# An antibody Fv against the strand and helix of a plant SUMO

The binder covers a patch where a β-strand runs beside an α-helix, with hydrophobic side chains between them and lysines along the helix. This surface belongs to the target, small ubiquitin-related modifier (SUMO) from Solanum.

Target sequence: MSENRSPVDETTTIEIHVQSQDGSIIIFNVSPDTIIKKIFMIYCKKKQMDYKTVRFLFDGKRASPTKTIDEIGLKNGDQIVVVLHQDGGGFTN

Starting antibody Fv: VH: QVQLVQSGAEVKKPGASVKVSCKASGYTFTGSTMNWVRQAPGQGLEWMGEIYVGWNITYYDEKFQGRVTMTRDTSISTAYMELSRLRSDDTAVYYCARSDQLSPVPLEYWGQGTTVTVSS VL: DIQMTQSPSFLSASVGDRVTITCRASQSVDNLLAWYQQKPEKAPKRLIYKASSLESGVPSRFSGSGSGTEFTLTISSLQPEDFATYYCQQSGSDPYTFGQGTKLEIK

Structure prediction before any mutation:
Amino acid sequence: MSENRSPVDETTTIEIHVQSQDGSIIIFNVSPDTIIKKIFMIYCKKKQMDYKTVRFLFDGKRASPTKTIDEIGLKNGDQIVVVLHQDGGGFTN
Amino acid sequence: QVQLVQSGAEVKKPGASVKVSCKASGYTFTGSTMNWVRQAPGQGLEWMGEIYVGWNITYYDEKFQGRVTMTRDTSISTAYMELSRLRSDDTAVYYCARSDQLSPVPLEYWGQGTTVTVSS
Amino acid sequence: DIQMTQSPSFLSASVGDRVTITCRASQSVDNLLAWYQQKPEKAPKRLIYKASSLESGVPSRFSGSGSGTEFTLTISSLQPEDFATYYCQQSGSDPYTFGQGTKLEIK
Repeated sequence: MSENRSPVDETTTIEIHVQSQDGSIIIFNVSPDTIIKKIFMIYCKKKQMDYKTVRFLFDGKRASPTKTIDEIGLKNGDQIVVVLHQDGGGFTN
Repeated sequence: QVQLVQSGAEVKKPGASVKVSCKASGYTFTGSTMNWVRQAPGQGLEWMGEIYVGWNITYYDEKFQGRVTMTRDTSISTAYMELSRLRSDDTAVYYCARSDQLSPVPLEYWGQGTTVTVSS
Repeated sequence: DIQMTQSPSFLSASVGDRVTITCRASQSVDNLLAWYQQKPEKAPKRLIYKASSLESGVPSRFSGSGSGTEFTLTISSLQPEDFATYYCQQSGSDPYTFGQGTKLEIK
């Protein structure tokens, strides 16, 4: 996958499901070469949350914010789970 | 000055698809979201979804998931909304409306609207 | 989805009147509420954002107030160009939703 070529179709996207602790899900349509932090930033905007107060997990592990969808191994319909990050005693707003 | 100029009216049959364009000028296209809102004759406004232009990330209202595709071409500052498997109740005026990317205040500037009529 | 209910749906008033339109959300949207004016065959025009912030170029006779679940748009002295349909819209939760509209007509 090291070839540098044009996408076959600009509408070639996959669904990434982001689930909150209350069970609600936001579905984003993204290309596999998207840096995942962009999804996290949009989620935080939509939920009116500070990015640093939450963590995003895939398969129980923190999804590295600097990696692409492909690099994380996310496939169509896969789920990211959002949890509260309360490092240092939970005084974040 | 911000301008959003949409493509012309369309008449379609049930089962067809329609693709509406929205050409933007007067601002940094890639630092924005483009939203699509429709209005059936004599009815209120219905938000359909949005595209984060610079990131090519879309989010659709559940009602349209699976039938709508929002795209853009940044080289010509143009956003597109395609709605497939058209039904007569998809007859509406379709608006594009822009917001700053990640701004909490959406739908600041609107296009003139595109009338789509779905009839047999 | 957050339901937005406007009251009244229809309003008849005279030039010079003070007009109040209310908008109620089914859940709190904090202050993420906007008001739009739409004239026949025209796109909506944003008047108010964040519940009470007046859009640049909008006359000061328009004002907005409220937070949480109840919001008002007030026109302090109605002018002939104010006859239109008014919509509230929330952006506190996805999907964005609009009220059903309030049609303001001249008496």

Binder residues carry H: for the heavy chain or L: for the light chain, and target residues have no prefix. Numbering is sequential along each chain and follows no antibody scheme. All structures and outcomes are computed predictions, so real binding may differ. Each trial is compared with the reference, the best design so far.

## The helix and the loop beyond it

Is L:Leu32Asp an improvement over the starting design?

Result: No, it is predicted to be a large step backward. The leucine, in CDR-L1, rests against target Gln48. With aspartate there is no reliable model of the complex, so we can only suspect that a negative charge is unwelcome here.

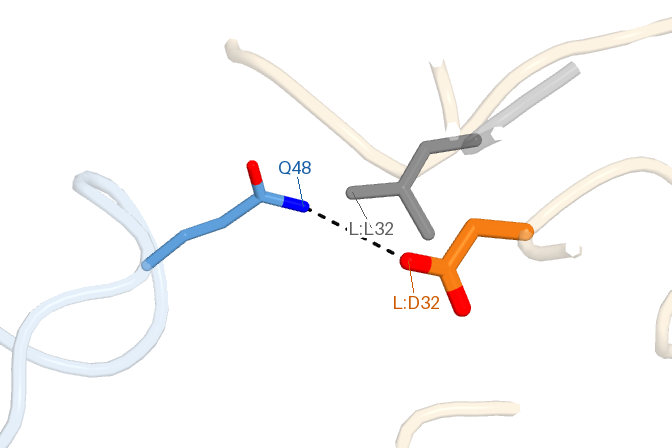
L:Leu32Asp near target Gln48, with the old side chain gray, the new one orange and the target blue. Each close-up shows one of several predicted models, with close polar atoms joined by dashes; some don't hold up in repeat predictions, and the text doesn't count them.

Would the binder bind better or worse after L:Leu32Gln?

Result: Neither; predicted binding is similar. Glutamine only grazes Gln48, which suggests that the leucine's packing contributes little and that an uncharged polar residue is acceptable.

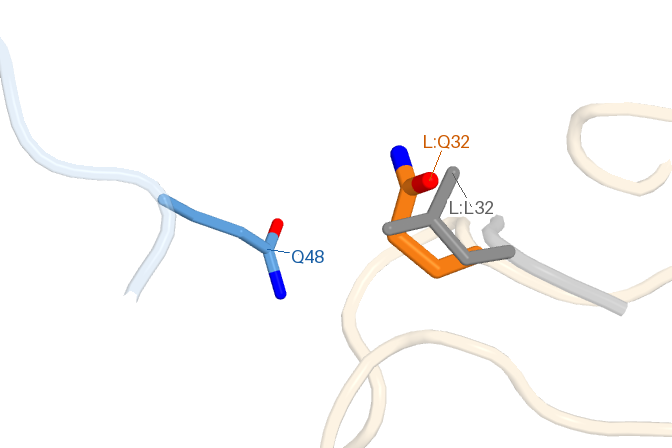
L:Leu32Gln beside target Gln48.

Is the effect of H:Trp55Phe on affinity enhancing, neutral or detrimental?

Result: Strongly detrimental, in the prediction. This CDR-H2 tryptophan lies against Lys38 and Ile42 on the helix. The phenylalanine variant cannot be placed with confidence, so contacts offer no explanation, but keeping an aromatic ring is evidently not enough.

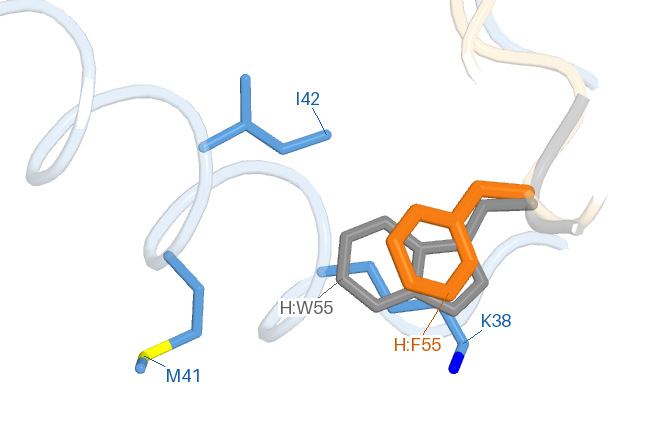
H:Trp55Phe with target Lys38, Met41 and Ile42.

Is H:Leu102Asn likely to reinforce the interaction?

Result: No, it is expected to leave it much as it is. The CDR-H3 leucine leans on Lys45, which asparagine hardly reaches. That hydrophobic contact seems dispensable.

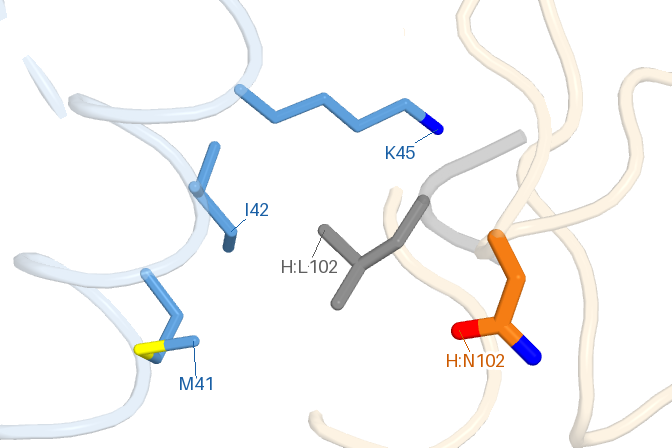
H:Leu102Asn with target Met41, Ile42 and Lys45.

## The strand edge and the helix flanks

If we introduce H:Thr58Ile and L:Gly92Glu together, does the binder hold on any differently?

Result: Yes, its predicted hold weakens. Isoleucine keeps the backbone hydrogen bonds with Asn29 but replaces threonine's side-chain bond with packing. Like the glycine, L:Glu92 only brushes Lys46 and Gln48. Elsewhere, H:Tyr60 meets Asn29 and H:Ser103 loses its backbone hydrogen bond to Lys45. Neither mutation can be blamed alone.

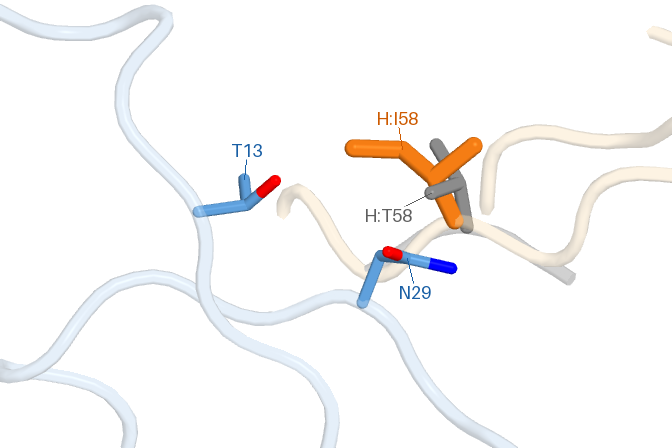
H:Thr58Ile with target Thr13 and Asn29.

Does L:Leu32Tyr improve on the reference?

Result: No, it is predicted to be on par. Tyrosine keeps the packing against Gln48 and adds a hydrogen bond to it. Such a bond may gain little because it replaces bonds to water.

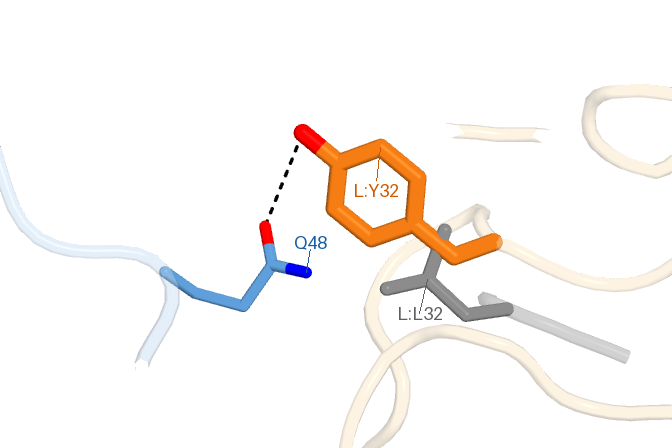
L:Leu32Tyr beside target Gln48.

Should we expect better or worse binding after H:Trp55Asp?

Result: Neither; modelled binding is about the same. Aspartate gives up Ile42 but stays against Lys38 and forms a salt bridge with it, while H:Leu102 slips off Lys45. Charge pairing may compensate for the lost ring surface, something phenylalanine cannot offer. The starting design remains the reference.

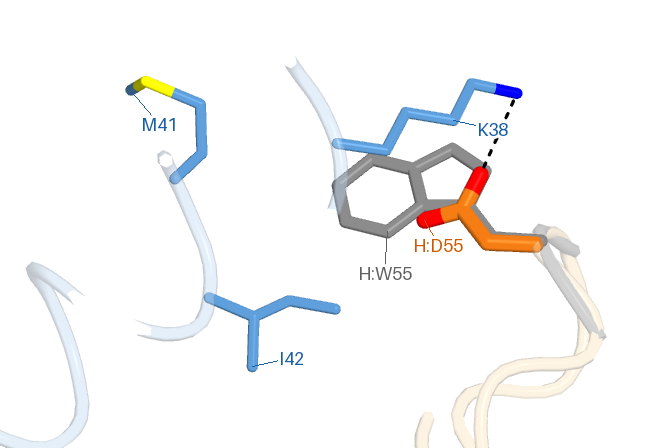
H:Trp55Asp with target Lys38, Met41 and Ile42.

## Between strand and helix

How would you classify H:Thr58Ser with L:Asp94Tyr: enhancing, neutral or detrimental?

Result: Strongly enhancing for predicted affinity, and this variant becomes the reference. Serine retains only the backbone-to-backbone hydrogen bond with Asn29, and H:Tyr60 now lies against that residue. In CDR-L3, tyrosine gives up aspartate's salt bridge to Lys46 but still touches the lysine and also reaches Ile26.

The neighbours adjust. L:Tyr96 gains packing and a hydrogen bond with Lys46, while H:Glu50 loses its salt bridge to it, H:Tyr59 its packing there, and H:Leu102 its packing with Lys45. Covering hydrophobic surface may be worth more here than pairing charges, although this trial does not separate the two mutations.

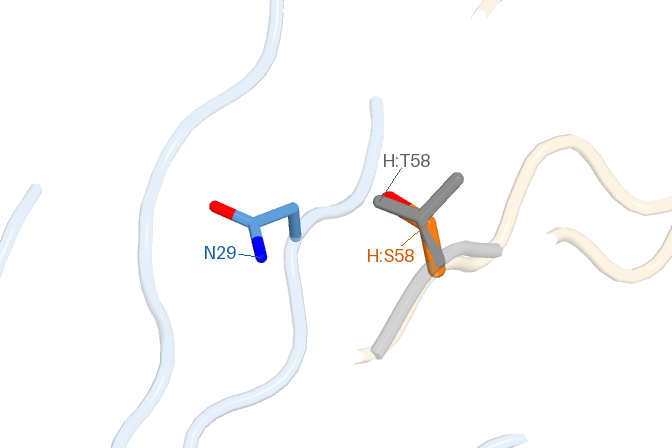
H:Thr58Ser beside target Asn29.

Does swapping in L:Tyr94His change the binder's grip?

Result: Yes, the computed grip is weaker. Histidine leaves Lys46 for the strand, touching Ile26 and Ile27 and hydrogen bonding to the backbones of Ile25 and Ile27. The binder shifts: H:Glu50 and H:Tyr52 engage Lys46, but H:Ile57 loses Lys38, H:Tyr59 loses Ile26 and L:Gly92 loses a backbone hydrogen bond to Gln48. The new bonds apparently do not repay those losses.

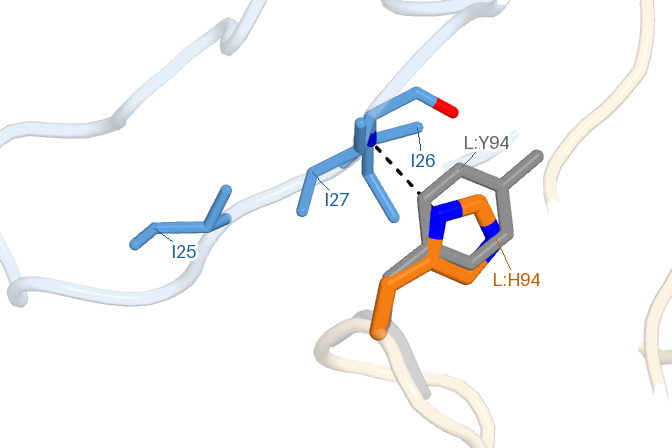
L:Tyr94His with target Ile25, Ile26 and Ile27, the old binder laid onto the new pose.

Is H:Leu102Glu an improvement over the reference?

Result: Yes, a predicted improvement, and it is carried forward. Both side chains make only glancing contact with Lys45, and the L:Gly92 bond to Gln48 disappears, so contacts do not explain the gain. Longer-range attraction to the helix lysines is plausible, and would fit the lack of effect of uncharged asparagine.

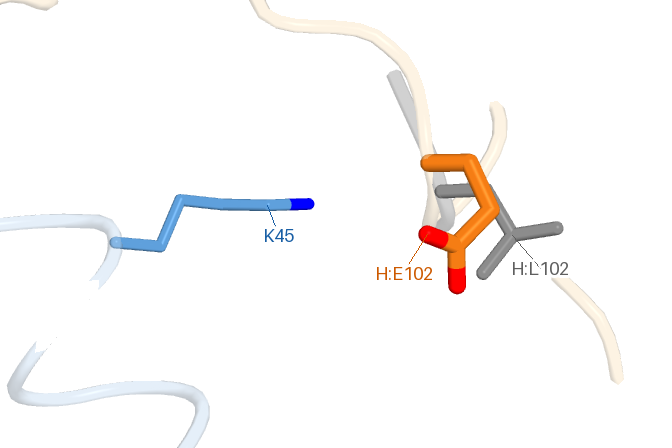
H:Leu102Glu beside target Lys45.

Would binding be better or worse with H:Ile57Leu and H:Gln101Ile?

Result: Far worse, according to the prediction. H:Ile57 nestles among Phe28, Val30, Thr34, Lys38 and Ile42, whereas leucine, branching farther from the backbone, misses Thr34 and Lys38. H:Ile101 loses the backbone hydrogen bond that glutamine makes to Lys45, and H:Ser58 loses a bond to Asn29.

New contacts, from H:Gln65 to Ile27 and from L:Ser28 and L:Ser93 to Gln48, do not rescue the design. Either mutation, or both, could be responsible.

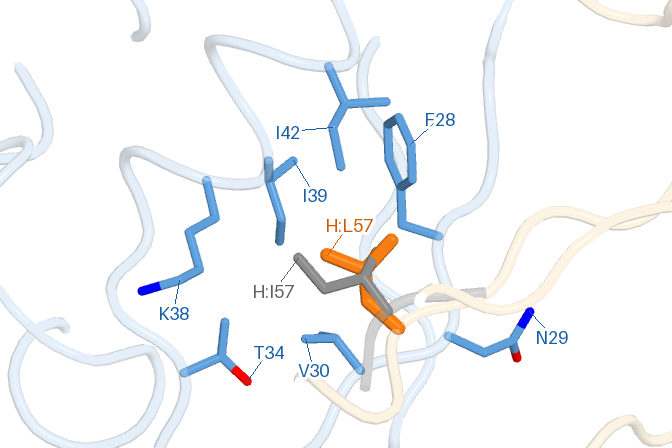
H:Ile57Leu with target Phe28, Val30, Thr34, Lys38, Ile42 and their neighbours.

Is H:Ile57Trp with H:Tyr59Phe enhancing, neutral or detrimental?

Result: Severely detrimental to predicted binding. In the reference, H:Ile57 spans strand and helix and H:Tyr59 touches Ile26, but the variant yields no dependable bound structure. Tryptophan may be too bulky, though we cannot exclude a cost from removing the tyrosine hydroxyl.

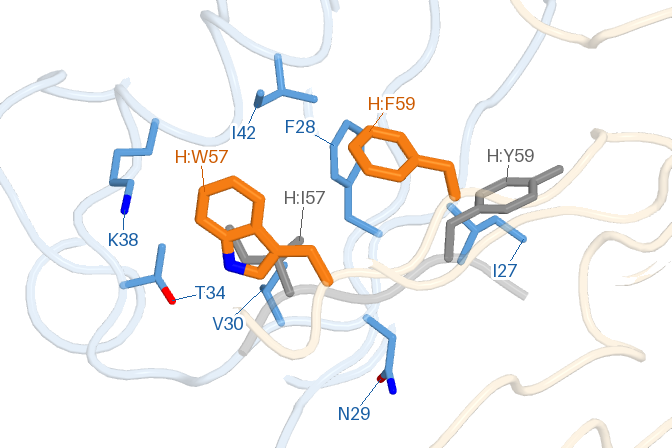
H:Ile57Trp and H:Tyr59Phe with target Ile27 to Val30, Thr34, Lys38 and Ile42.

## Around Lys45 and Lys46

Is the interaction likely to be reinforced by L:Tyr94Glu?

Result: No, it is expected to be badly undermined. Glutamate stays against Lys46 and forms a salt bridge with it. H:Glu50 also pairs with that lysine, and L:Gly92 regains Gln48. However, position 94 loses Ile26, and L:Tyr96 its hydrogen bond to Lys46. This single mutation supports the inference that tyrosine's packing outweighs charge pairing here.

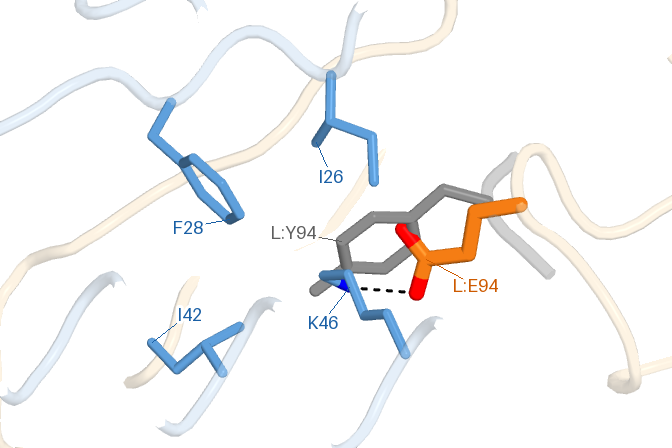
L:Tyr94Glu with target Ile26, Phe28, Ile42 and Lys46.

With H:Pro104Asn, does the binder hold the target any differently?

Result: Yes, it is predicted to hold on better, and the mutation joins the reference. Proline has no consistent target contact, whereas asparagine lies against Lys45 and hydrogen bonds to Lys46. Backbone hydrogen bonds also form from H:Glu102 to Lys45 and from L:Gly92 to Gln48. The amide probably helps directly, and removing proline's ring may let CDR-H3 settle closer.

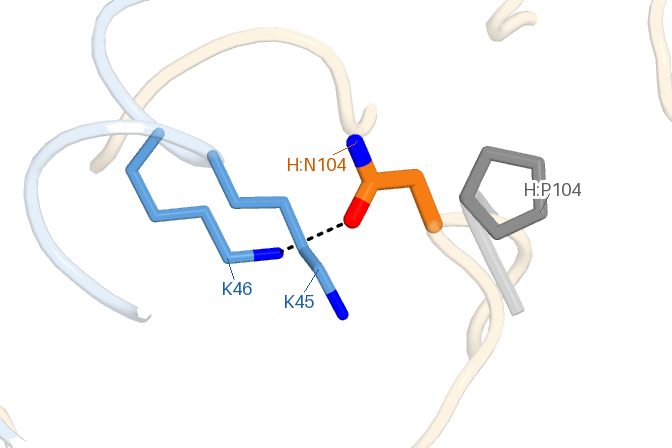
H:Pro104Asn with target Lys45 and Lys46.

Does H:Gln101Trp improve on this reference?

Result: No, it is a predicted step backward. Tryptophan replaces the backbone hydrogen bond to Lys45 with packing. The H:Glu50 salt bridge returns and H:Ile57 reaches Ile39, but L:Gly92 loses its bond to Gln48 and L:Tyr96 its packing against Lys46. The large ring may disturb how the loops sit.

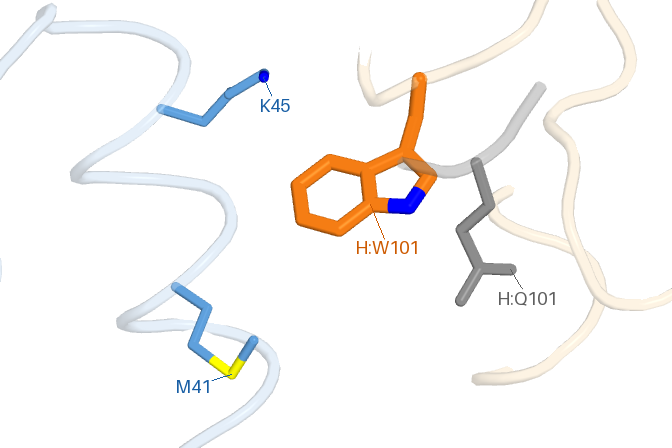
H:Gln101Trp with target Met41 and Lys45.

## The whole interface

The best design carries H:Thr58Ser, H:Leu102Glu, H:Pro104Asn and L:Asp94Tyr. It is predicted to bind far better than the start, and its interface is modelled with confidence.

Final sequence: VH: QVQLVQSGAEVKKPGASVKVSCKASGYTFTGSTMNWVRQAPGQGLEWMGEIYVGWNISYYDEKFQGRVTMTRDTSISTAYMELSRLRSDDTAVYYCARSDQESNVPLEYWGQGTTVTVSS VL: DIQMTQSPSFLSASVGDRVTITCRASQSVDNLLAWYQQKPEKAPKRLIYKASSLESGVPSRFSGSGSGTEFTLTISSLQPEDFATYYCQQSGSYPYTFGQGTKLEIK

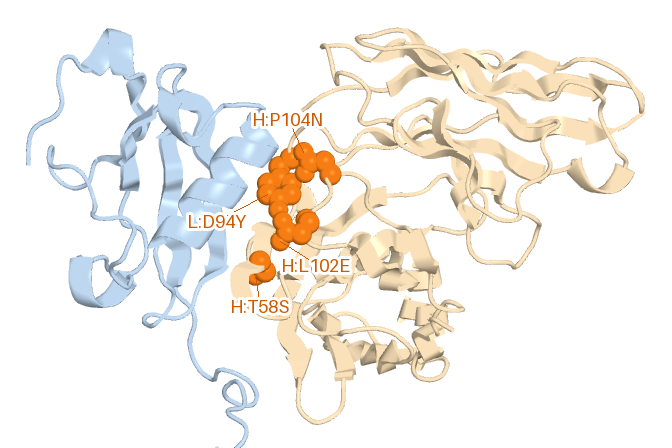
The final complex, with the target pale blue, the binder pale orange and side chains that differ from the start as orange spheres.

What, then, does this target want? The predictions favor hydrophobic coverage between strand and helix: isoleucine at H:57, and tyrosine at L:94 across Ile26, Ile42 and Lys46. H:Tyr52, H:Trp55 and H:Tyr59 extend that cover, while H:Ser58 pairs its backbone with Asn29.

Around Lys45 and Lys46, they favor polar partners: glutamine at H:101, glutamate at H:102, asparagine at H:104 and tyrosine at L:96. There is more freedom at L:32, which accepts leucine, glutamine or tyrosine, and H:55 tolerates aspartate.

They disfavor aspartate at L:32, phenylalanine at H:55, tryptophan at H:101, and histidine or glutamate at L:94. Replacing H:Ile57 or putting isoleucine at H:58 also looks risky, although that evidence comes only from paired mutations. Above all, they argue against buying a salt bridge to Lys46 at the cost of the packing around it.